# Nanobody changes against nickel superoxide dismutase from Desulfoluna

Target, nickel superoxide dismutase: MKRSFFGLFLAWAVLLSTPTAALAHCEIPCGIYNDEMRFEMILEHIKTIEKSMNAINDLSLADKGNTNQVVRWVSNKERHAEEIQEIATQYFLAQRVKIPKGTKGMKDYVESLKYIHQLVVFAMKAKQSTDIKHVKALQETTEAYRALYRKMTGH

Starting nanobody, numbered sequentially: QVQLVESGGSLVQPGGSLRLSCAASGRTDSINVMGWFRQAPGKEREFVAAINVNSGKTNYADSAKGRFTLSRDNTKNTVYLQMNSLKPDDTAVYYCAARINIFGGLRLEDFDYWGQGTQVTVSS

Structure prediction before any mutation:
């Protein structure tokens, strides 16, 4: 019995040694790392929305309804669309988009507001539909805003 | 409110081909499935084919498999039933149907809107 406790402690030590080293080697400013992480989170949410739409559309052609599975996929789709809206508003709009003090930067500011609003609207449309065109709209808007954001922040 | 208008029903010889069209109008953005049913004289209305308007994926009754192809246009508001190798048993009124309920199946009662029907007659 006492030797089994040694095996458990060694297993825990190995789990605790898993790769925090990647975070300790942040070679870019951590604010830029957090910004890029948010874009990757949005892209992952979009992939999950697409998977959910495909599952709903496949189930739509079963001989009899499958309410339980459809409800689960609809709930999953809407949750991930809401996460995009949360990132777009609470992170980017509220914290990262700064109001310019003059005319310098006004054009990029307005274009940022456009893309953020589009993310919110296209995510709403993805909640209301299983049409893959809304996934494409989200992907294109995310990449366009990411490109603008990198340009504005010098990266 | 959705309105469905079928067209293309005709008299054809056995072995012939025919293309039916169904155009949806009104509040079409809520439609998830469009399909075709048919009713021969003295028989009950039966399922022929259905398409998910968002994915283009299809389901066919056994009697239609390999002979019929259901497709949609770019607007997703019009569906086409291409019927090949027609047999006298395919003689029926063909009805277009649309389903809004995402939880429904492919049974008659699952479809919310219906066209007036178009006659297909296969006879020598």
């Amino acid at each position: 019995m006492k030797r089994s406790f040694f095996g458990l402690f060694l297993a825990w030590a190995v789990l605790l040694s898993t790769p925090t080293a990647a975070l300790a080697h942040c070679e870019i400013p951590c604010g830029i790392y957090n910004d890029e992480m948010r874009f990757e989170m949005i892209l992952e949410h979009i992939k999950t929305i697409e998977k959910s739409m495909n599952a709903i559309n496949d189930l739509s052609l079963a001989d009899k309804g499958n309410t339980n599975q459809v409800v689960r996929w609809v709930s999953n789709k809407e949750r991930h669309a809401e996460e995009i809206q949360e990132i777009a508003t609470q992170y980017f709009l509220a914290q990262r988009v700064k109001i310019p003090k003059g005319t310098k930067g006004m054009k990029d500011y307005v274009e940022s507001l456009k893309y953020i609003h589009q993310l919110v609207v296209f995510a709403m449309k993805a909640k209301q539909s299983t049409d893959i065109k809304h996934v494409k709209a989200l992907q294109e808007t995310t990449e366009a805003y990411r490109a603008l954001y990198r340009k504005m922040t010098g990266h | 409110q959705v309105q469905l208008v079928e067209s293309g029903g005709s008299l054809v010889q056995p072995g012939g081909s025919l293309r039916l069209s169904c155009a949806a109008s009104g509040r079409t953005d809520s439609i998830n499935v469009m399909g075709w049913f048919r009713q021969a004289p003295g028989k009950e209305r039966e399922f022929v084919a259905a398409i998910n308007v968002n994915s283009g994926k299809t389901n066919y009754a056994d009697s239609a498999k390999g002979r019929f192809t259901l497709s949609r246009d770019n607007t997703k508001n019009t569906v086409y039933l291409q019927m090949n190798s027609l047999k006298p048993d395919d003689t029926a009124v063909y009805y277009c149907a649309a389903r809004i309920n995402i939880f429904g199946g492919l049974r008659l009662e699952d479809f919310d809107y219906w066209g007036q029907g178009t006659q297909v007659t296969v006879s020598s």

Every structure, contact and binding outcome below was computed, and none was measured in a laboratory.

## Step 1: R99K

The first change was made to the starting design, in CDR3. The side chain of binder R99 hydrogen-bonded to the backbone of target S60. With lysine there, the complex is predicted to be strongly stabilized, and K99 was carried forward. K99 kept the bond to S60. Elsewhere, binder L106 gained a backbone-backbone hydrogen bond with target A62, while framework K76 lost its salt bridge with target D131. Since both residues make the same bond, the contacts do not explain the size of the gain.

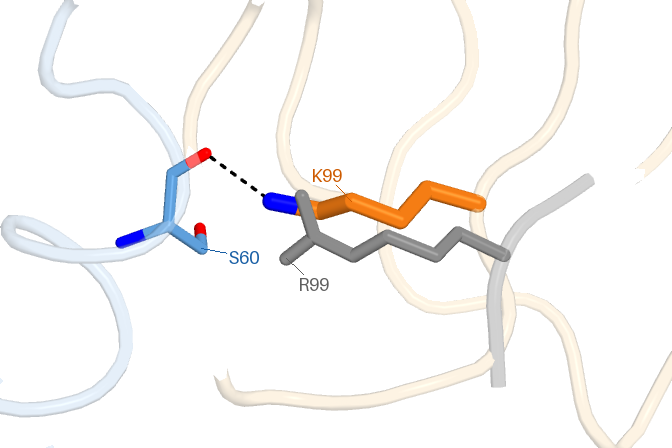
Close-up of R99K, with the old side chain in gray, the new one in orange and target residue S60 in blue. Throughout, dashed lines are the polar contacts of just the one model drawn; the text follows the consensus of the predictions, so the two can differ.

## Step 2: M34I + V53L + K57R + L106I

Four changes were added to the best design so far. M34 (CDR1) and V53 (CDR2) had no steady target contact. K57 (CDR2) formed a salt bridge with target D58, and L106 (CDR3) packed against L61 and A62, with backbone hydrogen bonds to A62 and D63. The new design is more likely to bind, by the model, and all four changes were kept. R57 held the salt bridge and also packed against target N54 and D58. I106 rested on L61 and D63 and retained the backbone bond to A62. Arginine's larger side chain may help at 57, but the gain belongs to the group.

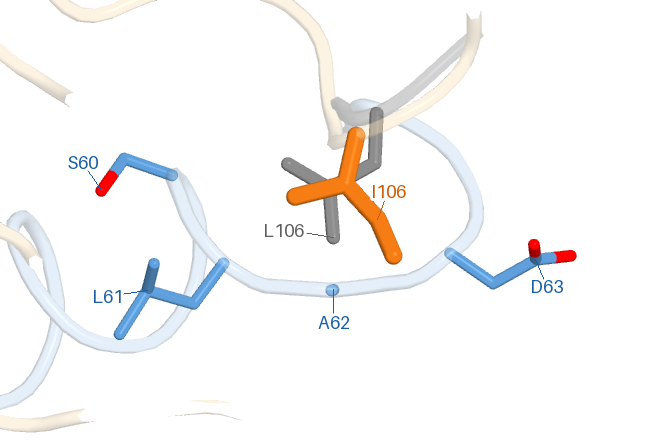
Close-up of L106I, with target residues S60, L61, A62 and D63.

## Step 3: N52M + N59D + K99R + G104L

In CDR2, N52 packed against target N57 and L61 and hydrogen-bonded to S60, while the side chain of N59 bonded to the backbone of L61. In CDR3, K99 held the S60 backbone and G104 made only light contact with L59, S60 and G65. Computed binding went down sharply with the four changes, and the best design so far stood. The model could not place this variant reliably, so its new contacts cannot be read. One plausible factor is that methionine cannot replace the hydrogen bonding of asparagine's amide at 52.

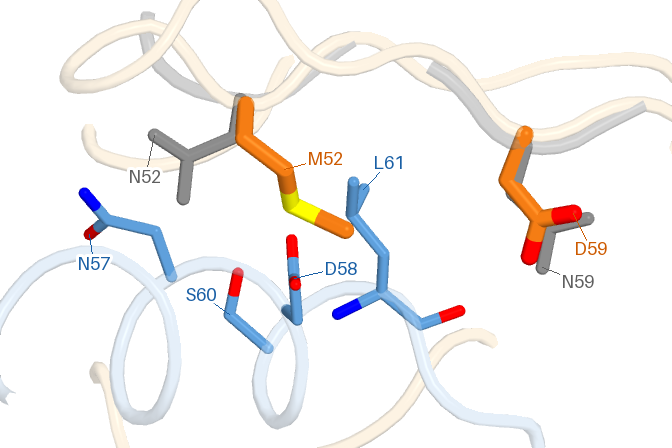
Close-up of N52M and N59D, the variant laid onto the earlier design's pose, with target residues N57, D58, S60 and L61.

## Step 4: G105D

This single change replaced a CDR3 glycine that lightly touched the target loop from L59 to G65. Aspartate is predicted to destabilize the complex strongly, so G105 was retained. D105 did gain contacts, packing against D63, K64 and G65 and hydrogen-bonding to the backbone of G65. Meanwhile, binder I102 lost its packing on target I56, and binder R107 lost both its salt bridge with D63 and its packing on K64. The added side chain probably disturbed these neighboring contacts.

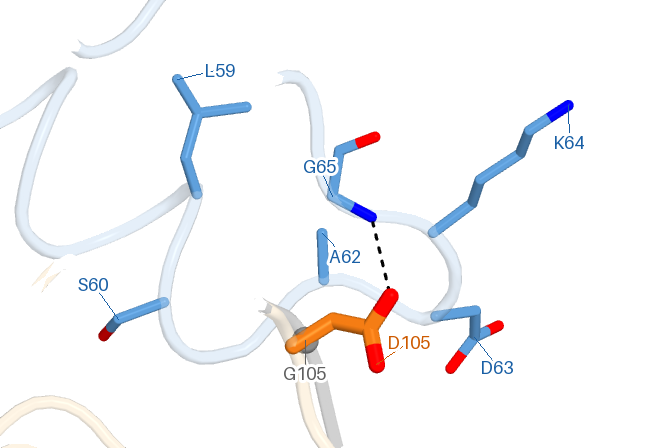
Close-up of G105D, with target residues L59, S60, A62, D63, K64 and G65.

## Step 5: N32I + L53T + I100L + I106V

N32 (CDR1) lightly touched target N57, S60 and T130. L53 (CDR2) and I100 (CDR3) had no steady contact, while I106 packed against L61 and D63 and bonded through its backbone to A62. Computed binding was essentially unchanged, and none of the four was carried forward. I32 only grazed S60, and V106 kept L61 and the A62 bond but not the packing on D63. Valine is smaller but still nonpolar, which may be why the exchange at 106 was tolerated in this group.

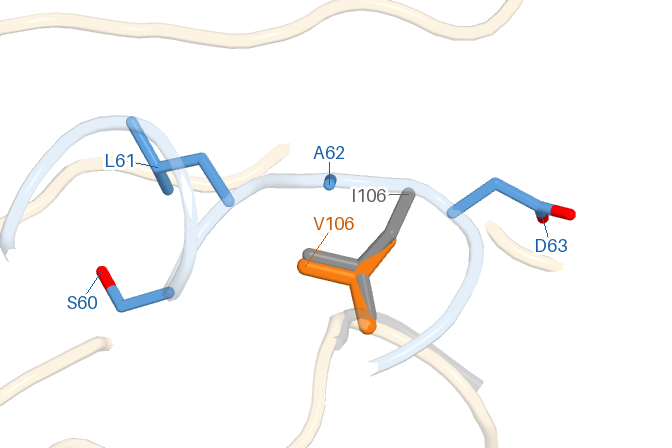
Close-up of I106V, with target residues S60, L61, A62 and D63.

## Step 6: V33M + N52T + I102L + G105T

V33 (CDR1) packed against target L61, and N52 against N57 and L61 with a hydrogen bond to S60. In CDR3, I102 packed on I56 and V70, and G105 lightly touched the L59 to G65 loop. By the model, this combination is far less likely to bind, and the best design so far was unchanged. No dependable placement emerged from which to read new contacts. Position 105 had again gained a side chain, which may have contributed, as G105D alone was costly.

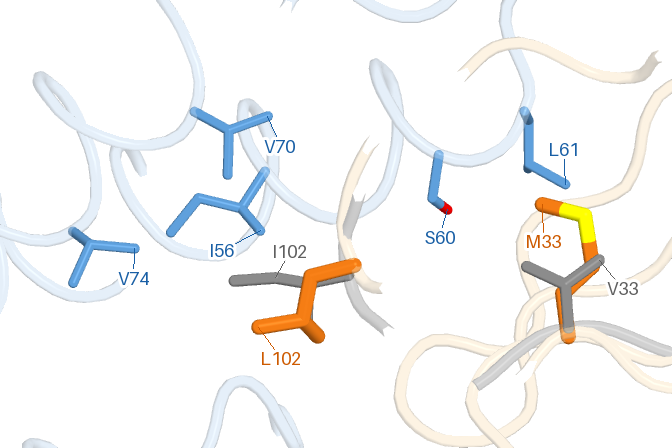
Close-up of V33M and I102L, the variant laid onto the earlier design's pose, with target residues I56, S60, L61, V70 and V74.

## Step 7: I51W + R57T + T58L + G105F

Three of these changes were in CDR2: I51 and T58 each touched target L61 lightly, and R57 packed on N54 and D58 while forming a salt bridge with D58. The fourth replaced G105 in CDR3, beside the L59 to G65 loop. The group is predicted to destabilize the complex strongly, and it was set aside. The variant's position was too uncertain to describe contacts. Threonine carries no charge to pair with D58, and phenylalanine is far bulkier than glycine; either could have contributed.

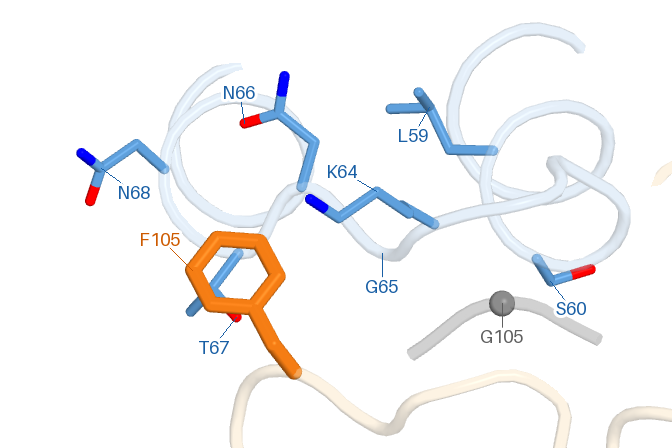
Close-up of G105F, the variant laid onto the earlier design's pose, with target residues L59, S60, K64, G65, N66, T67 and N68.

## Step 8: I102T

I102, in CDR3, packed against target I56 and V70. Changed alone to threonine, it made the design less likely to bind, by the model, and isoleucine stayed. T102 made only slight contact with V70 and none with I56. The likely reason is the loss of nonpolar surface beside two nonpolar target residues.

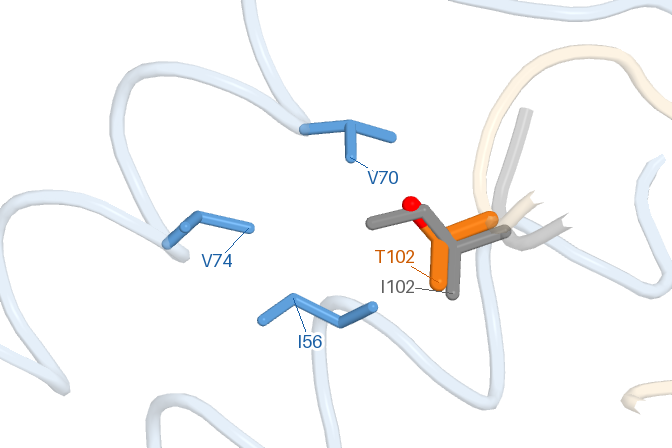
Close-up of I102T, with target residues I56, V70 and V74.

## Step 9: N52Q + K99E + G105Y

N52 packed on target N57 and L61 and bonded to S60; K99 bonded to the S60 backbone; G105 lightly touched the surrounding loop. Computed binding fell by a large margin, leaving the best design so far in place. Again, the modelled pose was too unsure to give contacts. Glutamate reverses the charge at 99 and tyrosine adds bulk at 105, so both are suspects, though neither was isolated here.

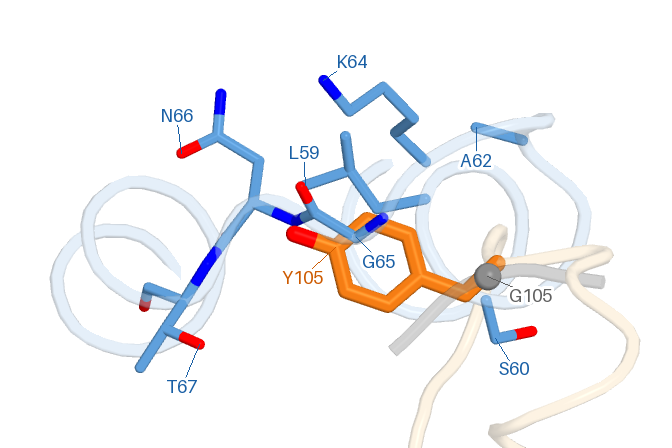
Close-up of G105Y, the variant laid onto the earlier design's pose, with target residues L59, S60, A62, K64, G65, N66 and T67.

## Step 10: S55N + R57Y + I102K

S55 (CDR2) packed against target N57, R57 paired with D58 and packed on N54, and I102 sat against I56 and V70. Together the changes are predicted to destabilize the complex strongly, and they were dropped. The contacts of the variant could not be resolved with confidence. Lysine would bring a charge to a nonpolar site, while tyrosine would remove the one facing D58.

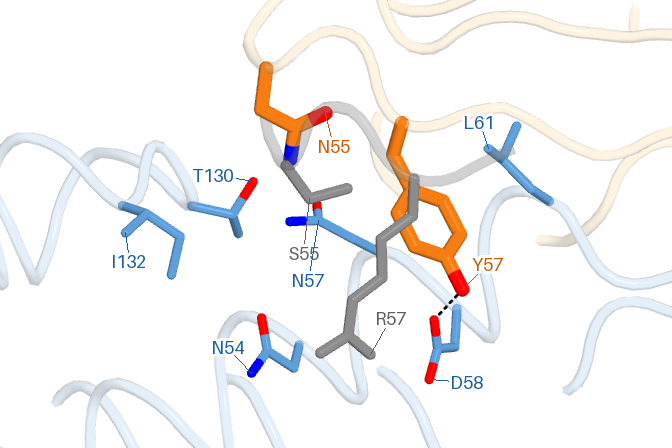
Close-up of S55N and R57Y, with target residues N54, N57, D58, L61, T130 and I132.

## Step 11: S55N + N59P + K99R

S55 packed on target N57, while the side chains of N59 and K99 bonded to the backbones of L61 and S60, respectively. With all three replaced, the design is much less likely to bind, by the model, and the earlier residues were kept. N55 still packed on N57, and R99 kept its bond and also packed on S60. P59 packed on L61 but, lacking a hydrogen-bonding side chain, could not replace asparagine's bond. Packing was also lost between R57 and D58, I102 and I56, and I106 and D63.

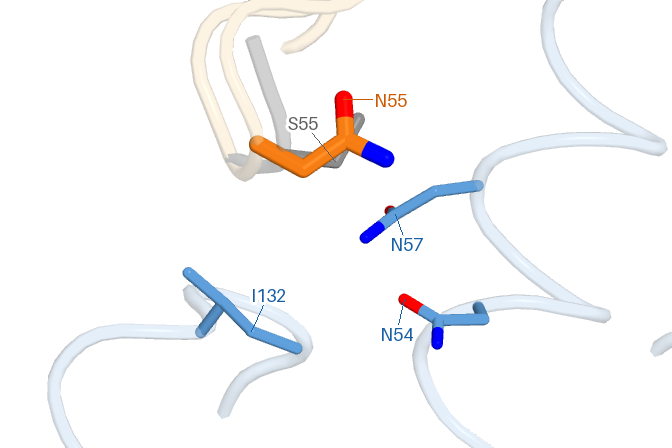
Close-up of S55N, with target residues N54, N57 and I132.

## Step 12: I51F + G104K + I106F

I51 touched target L61 lightly, G104 grazed L59, S60 and G65, and I106 packed on L61 and D63 with a backbone bond to A62. Computed binding dropped steeply, and no change was retained. F51 and K104 still made only light contact. F106 packed on L61 and A62, and its backbone bond moved to D63. N52 gained a bond to N57 and I102 packed on S60, but V33 lost L61, and R107 lost its salt bridge with D63 and its packing on K64. Phenylalanine's extra size may have forced some of this rearrangement.

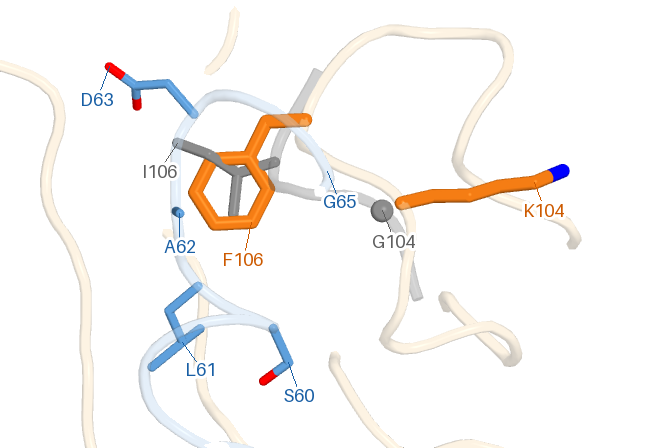
Close-up of G104K and I106F, with target residues S60, L61, A62, D63 and G65.

## Step 13: N32I + N101S + F103Y

N32 lightly touched target N57, S60 and T130, N101 (CDR3) had no steady contact, and F103 (CDR3) packed against T67 and V70. The three changes together are predicted to stabilize the complex, and all were carried forward. I32 grazed S60 alone, S101 remained without steady contact, and Y103 kept the packing on T67 and V70. Tyrosine preserves the aromatic ring, but the contacts do not show where the gain came from.

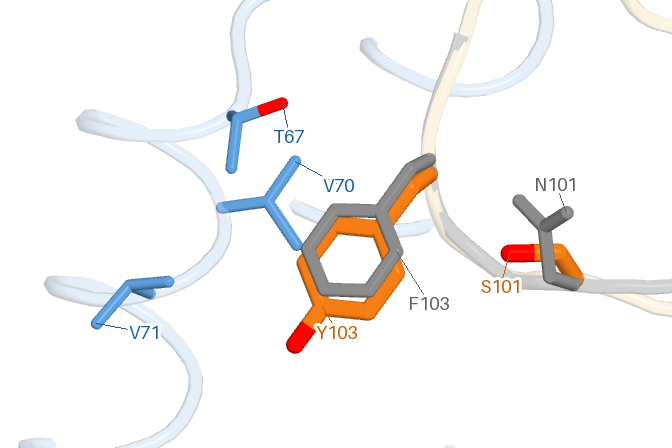
Close-up of N101S and F103Y, with target residues T67, V70 and V71.

## Step 14: I34V + L53V + K99R + I106V

I34 and L53 had no steady target contact, K99 bonded to the S60 backbone, and I106 packed on L61 and D63 with its backbone bond to A62. This group is predicted to destabilize the complex strongly, so the best design so far held. R99 kept its bond and packed on S60; V106 kept L61 and the A62 bond. Lost were the backbone bond between N54 and target I132, R57's packing on N54 and I102's on I56. These contacts do not identify which change was responsible.

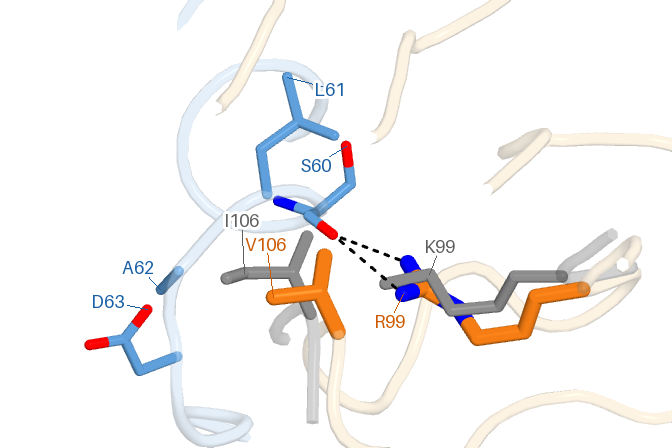
Close-up of K99R and I106V, with target residues S60, L61, A62 and D63.

## Step 15: R57K + K99R + I102F + I106L

R57 paired with target D58 and packed on N54, K99 held the S60 backbone, I102 packed on I56 and V70, and I106 on L61 and D63. Computed binding went down by a wide margin, and all four changes were rejected. K57 packed on D58 and L61 without the salt bridge, R99 bonded to S60, F102 shifted to T130, and L106 kept only L61. N54 lost its backbone bond to I132, and R107 its contacts with D63 and K64. Phenylalanine may be too large for isoleucine's place at 102.

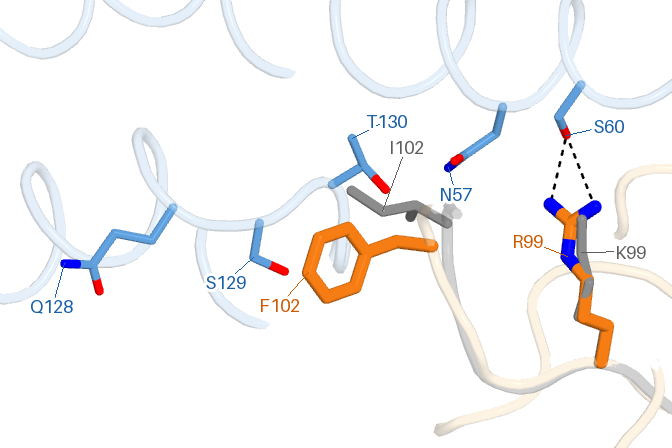
Close-up of K99R and I102F, the old binder laid onto the new pose, with target residues N57, S60, Q128, S129 and T130.

## Step 16: I51L + N54A + R107Y

I51 lightly touched target L61. N54 (CDR2) hydrogen-bonded to T130, packed on T130 and D131, and made a backbone bond with I132. R107 (CDR3) formed a salt bridge with D63 and packed on K64. The changed design is far less likely to bind, by the model, and was not adopted. L51 still touched L61; A54 kept D131 and the backbone bond but lost T130; Y107 packed on D63 and K64. Neither alanine nor tyrosine can supply the lost side-chain bond or charge pairing, a probable part of the cost.

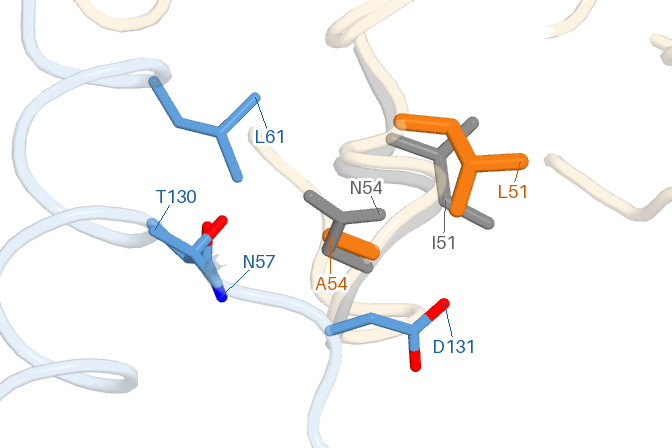
Close-up of I51L and N54A, with target residues N57, L61, T130 and D131.

## Final design

The best design overall was the one from step 13, predicted to bind far better than the start. It carries N32I, M34I, V53L, K57R, R99K, N101S, F103Y and L106I.

Final nanobody: QVQLVESGGSLVQPGGSLRLSCAASGRTDSIIVIGWFRQAPGKEREFVAAINLNSGRTNYADSAKGRFTLSRDNTKNTVYLQMNSLKPDDTAVYYCAAKISIYGGIRLEDFDYWGQGTQVTVSS

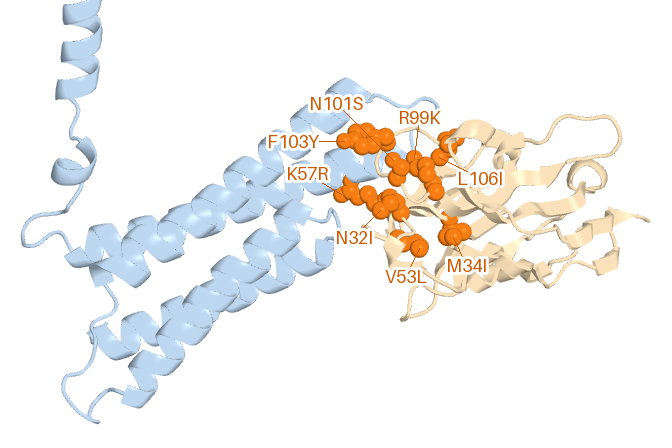
The whole final complex, with the target in pale blue, the binder in pale orange and the side chains that differ from the start as orange spheres.

## What this target wants from a binder

The clearest lessons come from changes tested alone. The predictions favor lysine over arginine at 99, facing the S60 backbone, although the contacts do not say why. They favor glycine at 105: aspartate alone was very costly, and threonine, phenylalanine and tyrosine all appeared in groups that fared badly. At 102, isoleucine suits the nonpolar site formed by I56 and V70. Threonine alone was worse there, and leucine, lysine and phenylalanine came only in losing groups.

Other preferences are less certain because changes came together. In CDR2, the predictions favor asparagine at 52, 54 and 59, where it bonds to the target around N57 to L61 and at T130, and a positive charge at 57 to pair with D58. In CDR3, an aromatic residue at 103 suits T67 and V70, a medium-sized nonpolar residue at 106 suits L61, and arginine at 107 can pair with D63. V33 offers a small nonpolar contact with L61.

What to avoid, on these predictions, is a side chain at 105, polar or charged replacements at 102, and the loss of CDR2's hydrogen bonds and charge pairing.